# Fitting a nanobody to a Pseudomonadota acetyltransferase

This site on a Pseudomonadota acetyltransferase poses a mixed chemical problem. Methionines, aromatics and aliphatic side chains lie among backbone groups that need hydrogen-bond partners, with charged residues close by. A binder has to cover the greasy surface without stranding the polar groups.

Target sequence: MEIVLKKFGSVDFDDYLRLVSDIRVMAMITERSIPADEARRDYDTLLADNQAQGSLGHFRILSAPQCDFIGLAKLSLTKEDPHAAELGYMMLPEYWGQGIGGKVARLLVELADRQPGLRSLFAIIDPSNLPSRKILTGAGFTTRELKDFDGLPGEILERQVRRSENSR

Starting nanobody (VHH): QVQLQESGGGLVQPGGSLRLSCAASGSISSDNAMGWYRQTPGNQRELVATIDSDGDTDYADSLKGRFTISRENAENTVYLQMNSLKPEDTAIYYCKYVNGGAAFLYGSYWGQGTQVTVSS

Every structure and every effect on binding described here was computed, not measured. Numbering is sequential along each chain, with no antibody scheme applied.

In the starting model, the nanobody's CDR3 made backbone hydrogen bonds to target M28, Y89, M91 and I124. Its CDR2 aspartates paired with target R133 and K134, and its framework lay against the target loop around D126. Each variant was built on, and compared with, the best design so far, called the reference.

## 1. G100V + Y106V

G100V + Y106V, both in CDR3, scored level with the reference and was not kept. V100 leaned on target P131, which glycine had only grazed. V106 preserved the tyrosine's contact with target M28 and added D126. Binder D54 lost its salt bridge to target K134, so gains and losses may have cancelled.

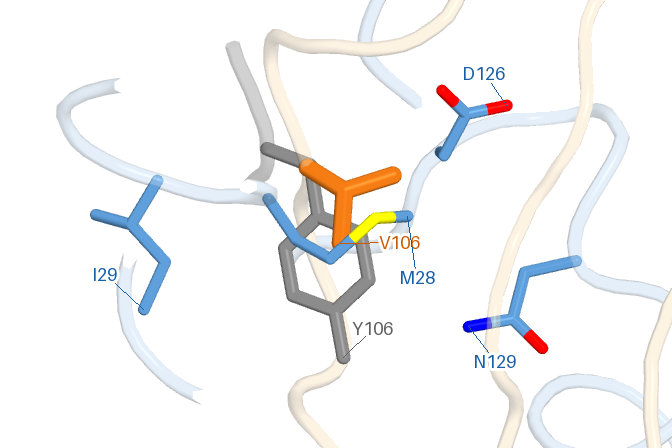
Y106V near target M28 and D126, with the old side chain in gray, the new one in orange and target residues in blue. Here and below, any dashes link polar atoms that lie close in one sampled model; the discussion ignores those that don't recur across predictions.

## 2. A102F + A103I + G107S

The CDR3 variant A102F + A103I + G107S scored above the reference and replaced it. A102 had rested against target M90, whereas F102 also reached V25, M28, I29 and W96. I103 kept its backbone bond to target Y89 and added L87, G88, S132 and L136. S107 gained hydrogen bonds to target E31 and the I29 backbone.

Binder G101 lost its backbone bond to target M91. Filling hydrophobic space and pairing polar groups probably outweighed that, though no single mutation can take the credit.

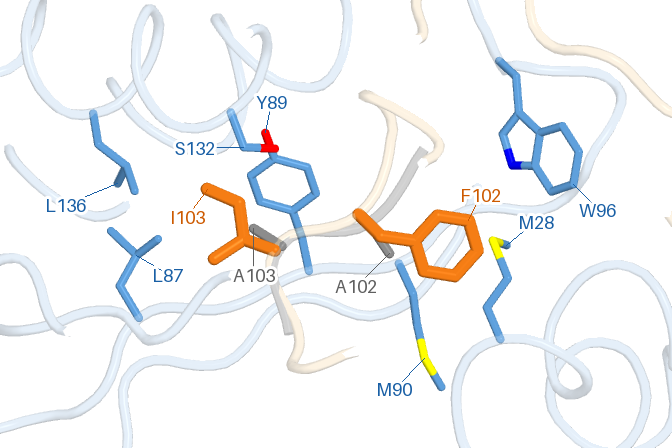
A102F and A103I among target M28, L87, Y89, M90, W96 and L136.

## 3. D56G + F102L + Y109I

D56G + F102L + Y109I scored far below the new reference. In CDR3, L102 held target M28 and M90 but fell short of V25, I29 and W96, while I109 lost target A27. In CDR2, removing D56 removed its salt bridge to target K134, and D54's went too. Both packing and charge pairing suffered, and either could have mattered.

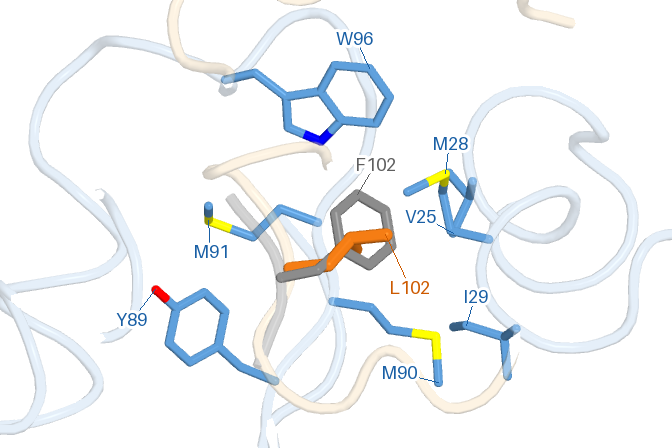
F102L beside target V25, M28, I29, M90 and W96.

## 4. S29F + Y106F

S29F + Y106F also came in far below the reference. In CDR1, F29 added target P93 to the serine's contact with W96. In CDR3, F106 shifted from target M28 to I29, and binder L105 and S107 both left target L152. The loop may have settled less well, but these modest shifts hardly explain so large a drop.

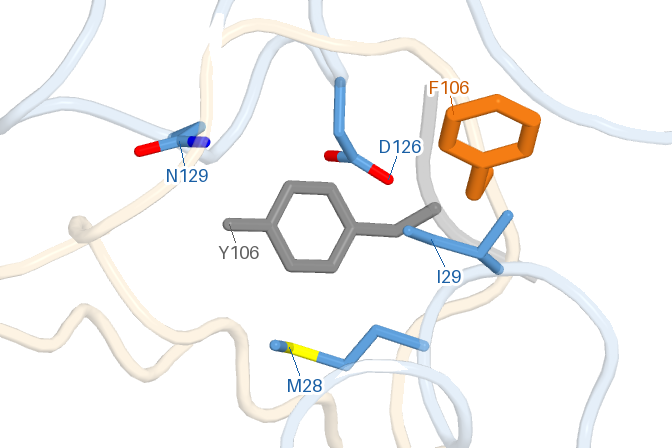
Y106F near target M28 and I29.

## 5. G100Y + S108N

With G100Y + S108N in CDR3, the score fell far below the reference. Y100 pressed against target P131, where glycine had made only glancing contact. N108 touched target E31 but gave up the serine's hydrogen bond to the A27 backbone. That lost bond or the bulk of the ring could have been responsible.

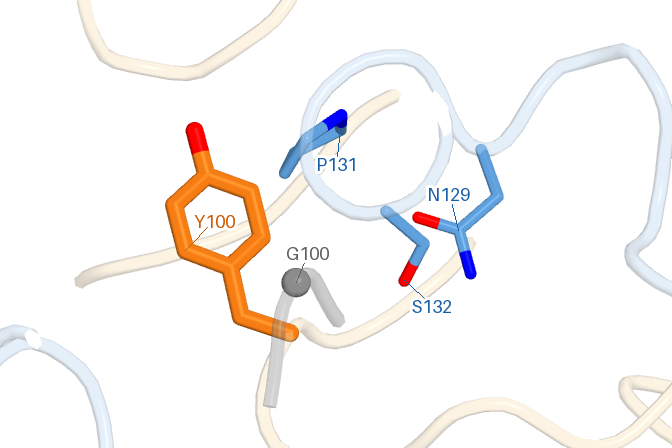
G100Y next to target N129, P131 and S132.

## 6. N99R + F104L

The CDR3 pair N99R + F104L scored below the reference. R99 lay against target M28 and W96, as asparagine had, bringing a charge with no salt-bridge partner. L104 exchanged the phenylalanine's contacts with target K74, Y89 and M90 for I29. Binder I103 also lost its backbone bond to target Y89, a plausible cost in the middle of the interface.

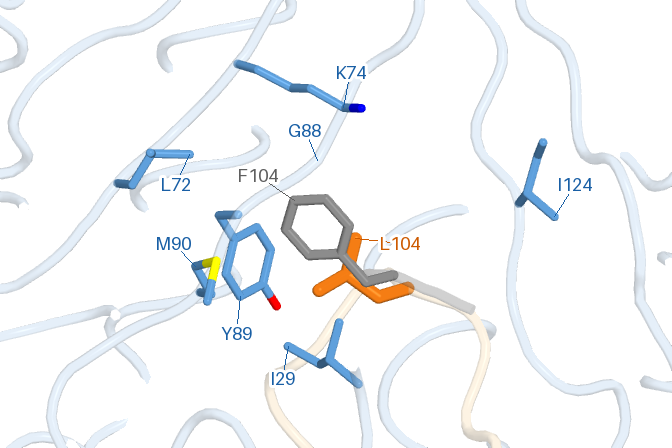
F104L among target I29, K74, Y89 and M90.

## 7. S30A + D31A + G100D

S30A + D31A + G100D ended up below the reference. The CDR1 alanines replaced residues that had scarcely met the target. In CDR3, D100 made hydrogen bonds with target Y89 and G97, but binder N99 lost target M28, and F102 lost its backbone bond to target N129. The new bonds may not have repaid the cost of stripping water from a carboxylate.

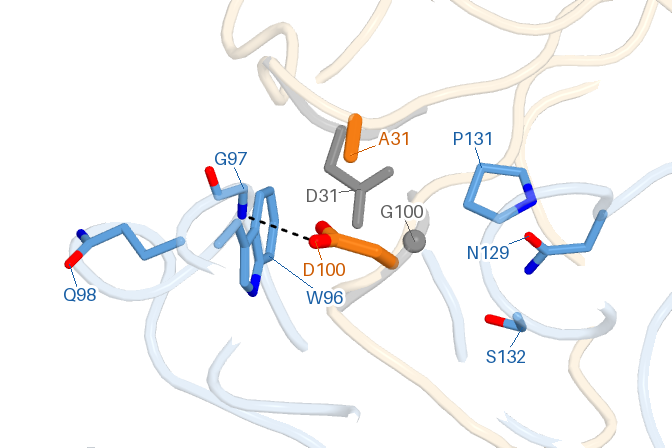
G100D and D31A near target G97, N129, P131 and S132.

## 8. G100V + F104R

G100V + F104R, both in CDR3, scored far below the reference. V100 again met target P131. R104 touched target I29 and M90 in place of the ring's K74, Y89 and M90, and binder F102 slipped off target M28. Since V100 had been tolerated in variant 1, the likelier culprit was arginine, with its unpaired charge among nonpolar side chains.

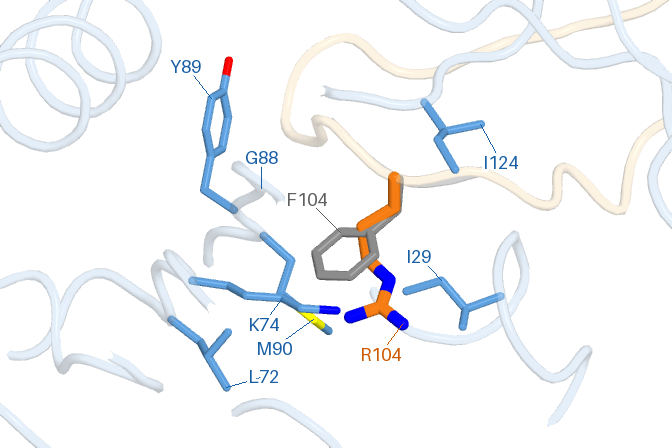
F104R among target I29, K74, Y89 and M90.

## 9. D52E + Y106I + Y109D

The score for D52E + Y106I + Y109D was far below the reference. E52 in CDR2 kept the salt bridge to target K134. In CDR3, I106 moved from target M28 to F149, L152, P153 and G154, and D109 all but abandoned the tyrosine's contacts with target A27 and M28. Binder S107 and S108 lost their hydrogen bonds to target E31 and A27, suggesting that this end of the loop had loosened from the helix.

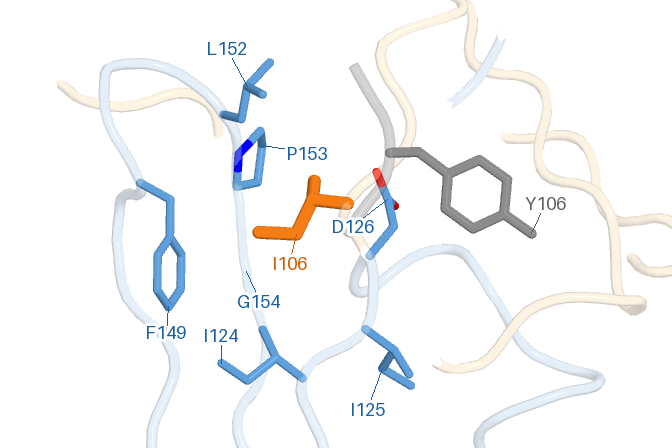
Y106I beside target F149, L152, P153 and G154.

## 10. S27N + S30K

S27N + S30K in CDR1 left the score essentially unchanged, and the reference stayed. N27 skimmed target R24 and W96 just as serine had. K30 found no lasting partner, where serine had only brushed target G97. Both positions seemed too peripheral for these swaps to matter.

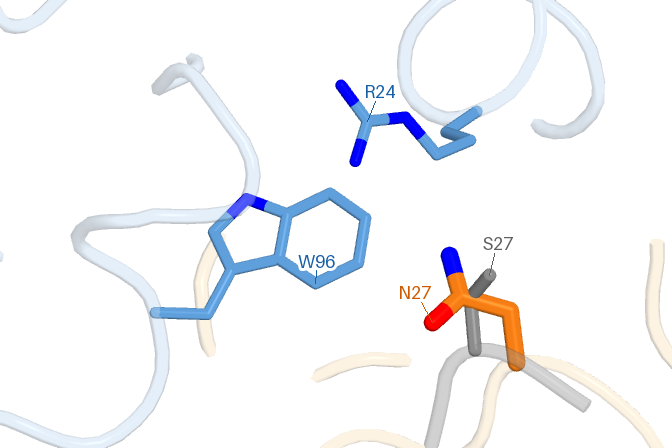
S27N near target R24 and W96.

## 11. G101A + F104T

G101A + F104T in CDR3 scored above the reference and was carried forward. The alanine's methyl group settled against target W96, where glycine had offered no side chain. T104 traded target K74, Y89 and M90 for I29, so the phenylalanine's broader contact was evidently dispensable.

L104 had made the same trade in variant 6, but here binder I103 kept its backbone bond to target Y89. Alanine and β-branched threonine may have steadied the loop, though their contributions were not separated.

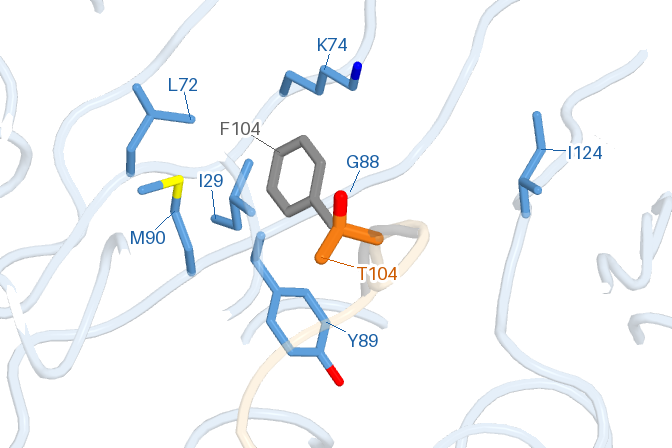
F104T among target I29, K74, Y89 and M90.

## 12. D31Y + F102Y

D31Y + F102Y scored far below the updated reference. Y31 in CDR1 made firmer contact with target G97 and P131 than aspartate had. Y102 in CDR3 hydrogen-bonded to the target V25 backbone but lost M28. Its hydroxyl may have pushed the ring out of place in this nonpolar pocket, although Y31 could share the blame.

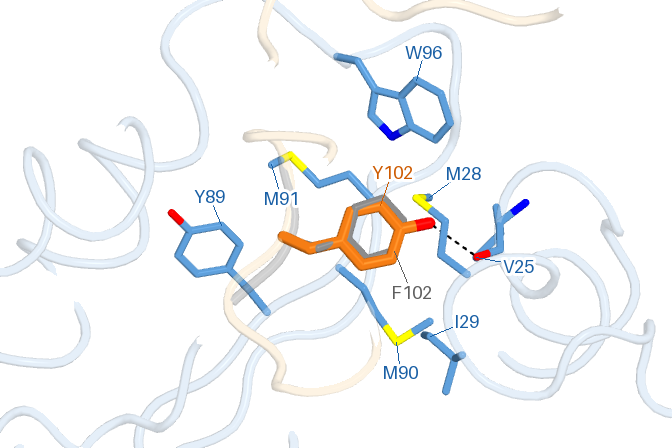
F102Y among target V25, M28, I29, M90 and W96.

## 13. S30L + G100M

S30L + G100M dropped far below the reference. S30 in CDR1 had been near target G97, and G100 in CDR3 near target Y89, N129, P131 and S132, all only lightly touched. The variant could not be placed reliably on the target, so its contacts offered no explanation.

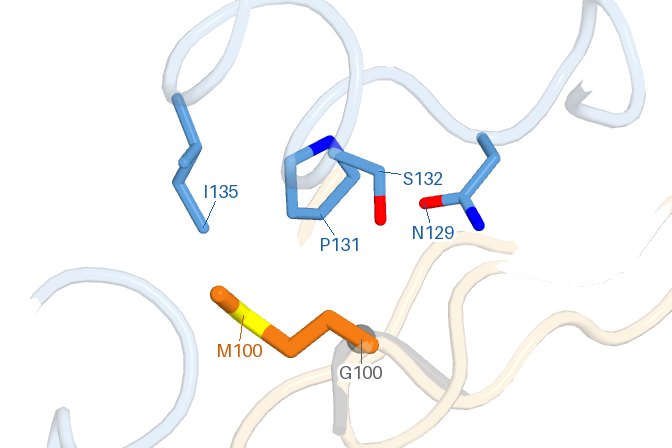
G100M with target N129, P131, S132 and I135.

## 14. D58Q + A101F + S108G

D58Q + A101F + S108G landed below the reference. In CDR3, F101 spread beyond target W96 to M91 and G97, while G108 replaced the serine's bond to target A27 with a backbone bond to M28. In CDR2, Q58 reduced the salt bridge with target R133 to a hydrogen bond, and D54 parted from target K134. The extra aromatic contact apparently did not offset the other changes.

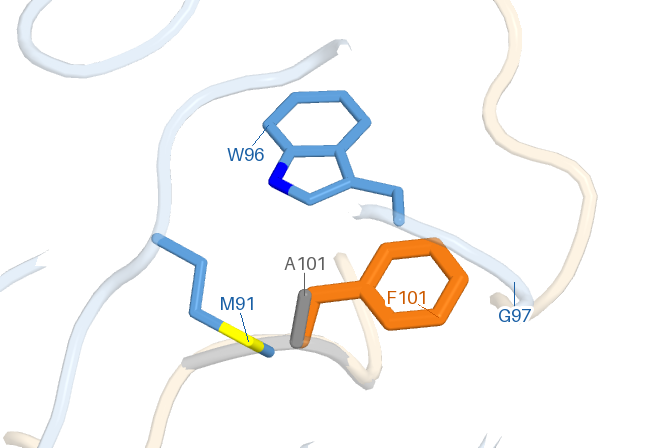
A101F against target M91, W96 and G97.

## 15. I103L + T104N

The CDR3 variant I103L + T104N scored about even with the reference, which remained in place. L103 retained target L87, S132, L136 and the Y89 backbone bond, exchanging G88 for I125. N104 only grazed target I29, which threonine had contacted. Leucine appeared to be a workable substitute, and the loss of binder S107's bond to target E31 and S108's to A27 had no evident net cost.

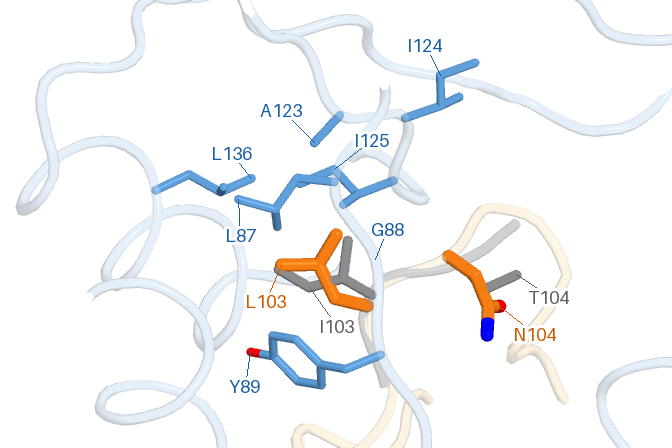
I103L and T104N near target L87, Y89, I125 and L136.

## 16. I103L + T104P + Y106G

I103L + T104P + Y106G, all in CDR3, scored below the reference. This time L103 missed target S132 and L136, P104 left target I29, and G106 lost most of the tyrosine's contact with target M28. Binder S107's backbone bond to M28 also broke. Leucine had just been tolerated, so rigid proline or flexible glycine more likely reshaped the loop.

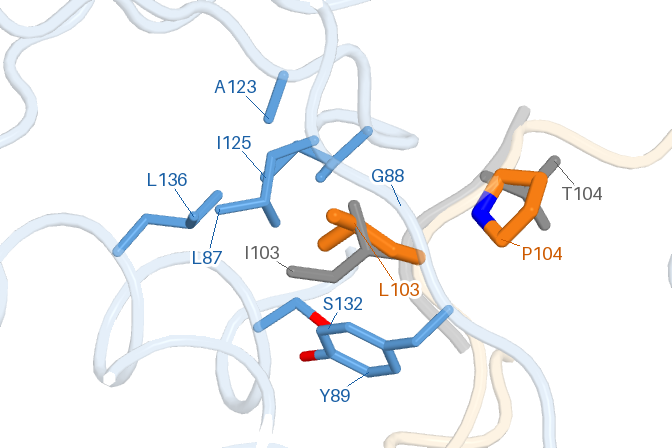
I103L and T104P near target L87, Y89, S132 and L136.

## 17. D31E + V98A + F102V

For D31E + V98A + F102V, the score sat far below the reference. The CDR1 glutamate firmed up contact with target G97. In CDR3, A98 lost target D126, and V102 no longer reached target V25, I29 or W96. As with leucine in variant 3, a smaller side chain probably left the pocket underfilled.

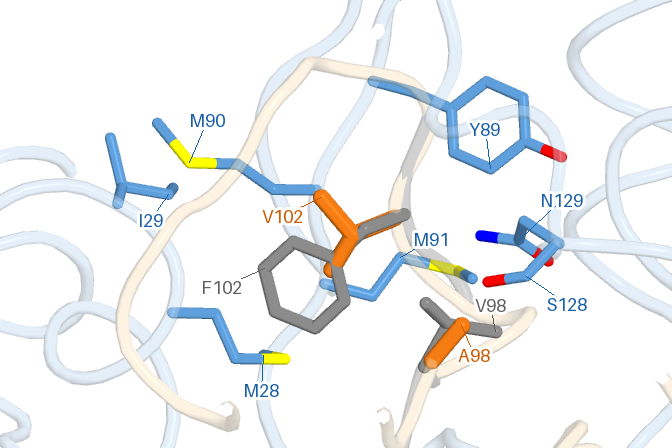
F102V and V98A near target M28, I29, M90 and N129.

## 18. S29E + D58F

S29E + D58F roughly tied with the reference and was not adopted. E29 in CDR1 stayed against target W96. F58 in CDR2 gave up the salt bridge with target R133 and lay against that arginine and L130 instead. Packing may have compensated for the charge pair, which did not seem essential.

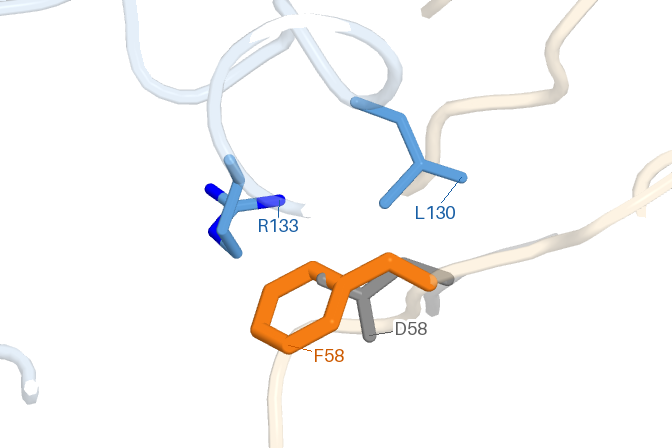
D58F beside target L130 and R133.

## What the predictions favor at this site

The best design overall was variant 11, carrying G101A + A102F + A103I + F104T + G107S. It scored far above the start, with a confidently predicted interface.

Final sequence: QVQLQESGGGLVQPGGSLRLSCAASGSISSDNAMGWYRQTPGNQRELVATIDSDGDTDYADSLKGRFTISRENAENTVYLQMNSLKPEDTAIYYCKYVNGAFITLYSSYWGQGTQVTVSS

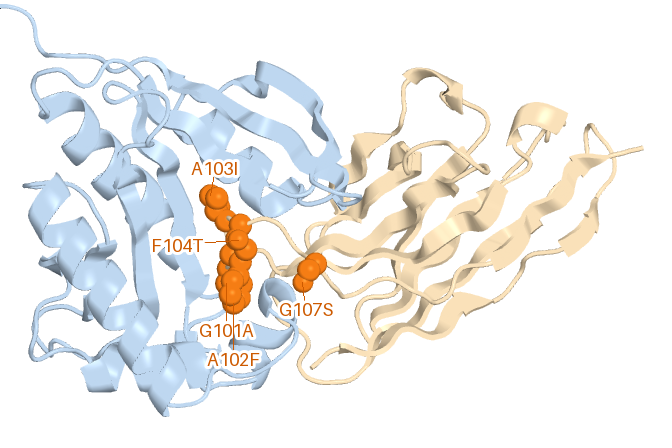
The final complex, with the target in pale blue, the nanobody in pale orange and side chains that differ from the start as orange spheres.

The predictions favor a CDR3 with hydrophobic bulk in specific places, although all the evidence came from combined mutations. Binder position 102 suits phenylalanine, spanning target V25, M28, I29, M90 and W96. Position 103 suits isoleucine or leucine near target L87 and L136, with its backbone bonded to Y89. On either side, the models favor alanine at 101 against target W96 and a small polar residue at 104. Serines at 107 and 108 supply hydrogen bonds along the target stretch from A27 to E31, while Y106 and Y109 cover target M28.

Around that core, the best model kept binder D52, D54 and D56 paired with target K134, and binder Y37 and K96 bonded to target D126. Position 58 tolerated an aromatic beside target R133, and no CDR1 mutation appeared in an improved design.

For predicted binding, avoid shrinking F102 or giving it a hydroxyl, placing arginine at 99 or 104, putting large or charged residues at 100, and making changes that loosen the loop from target M28 and Y89.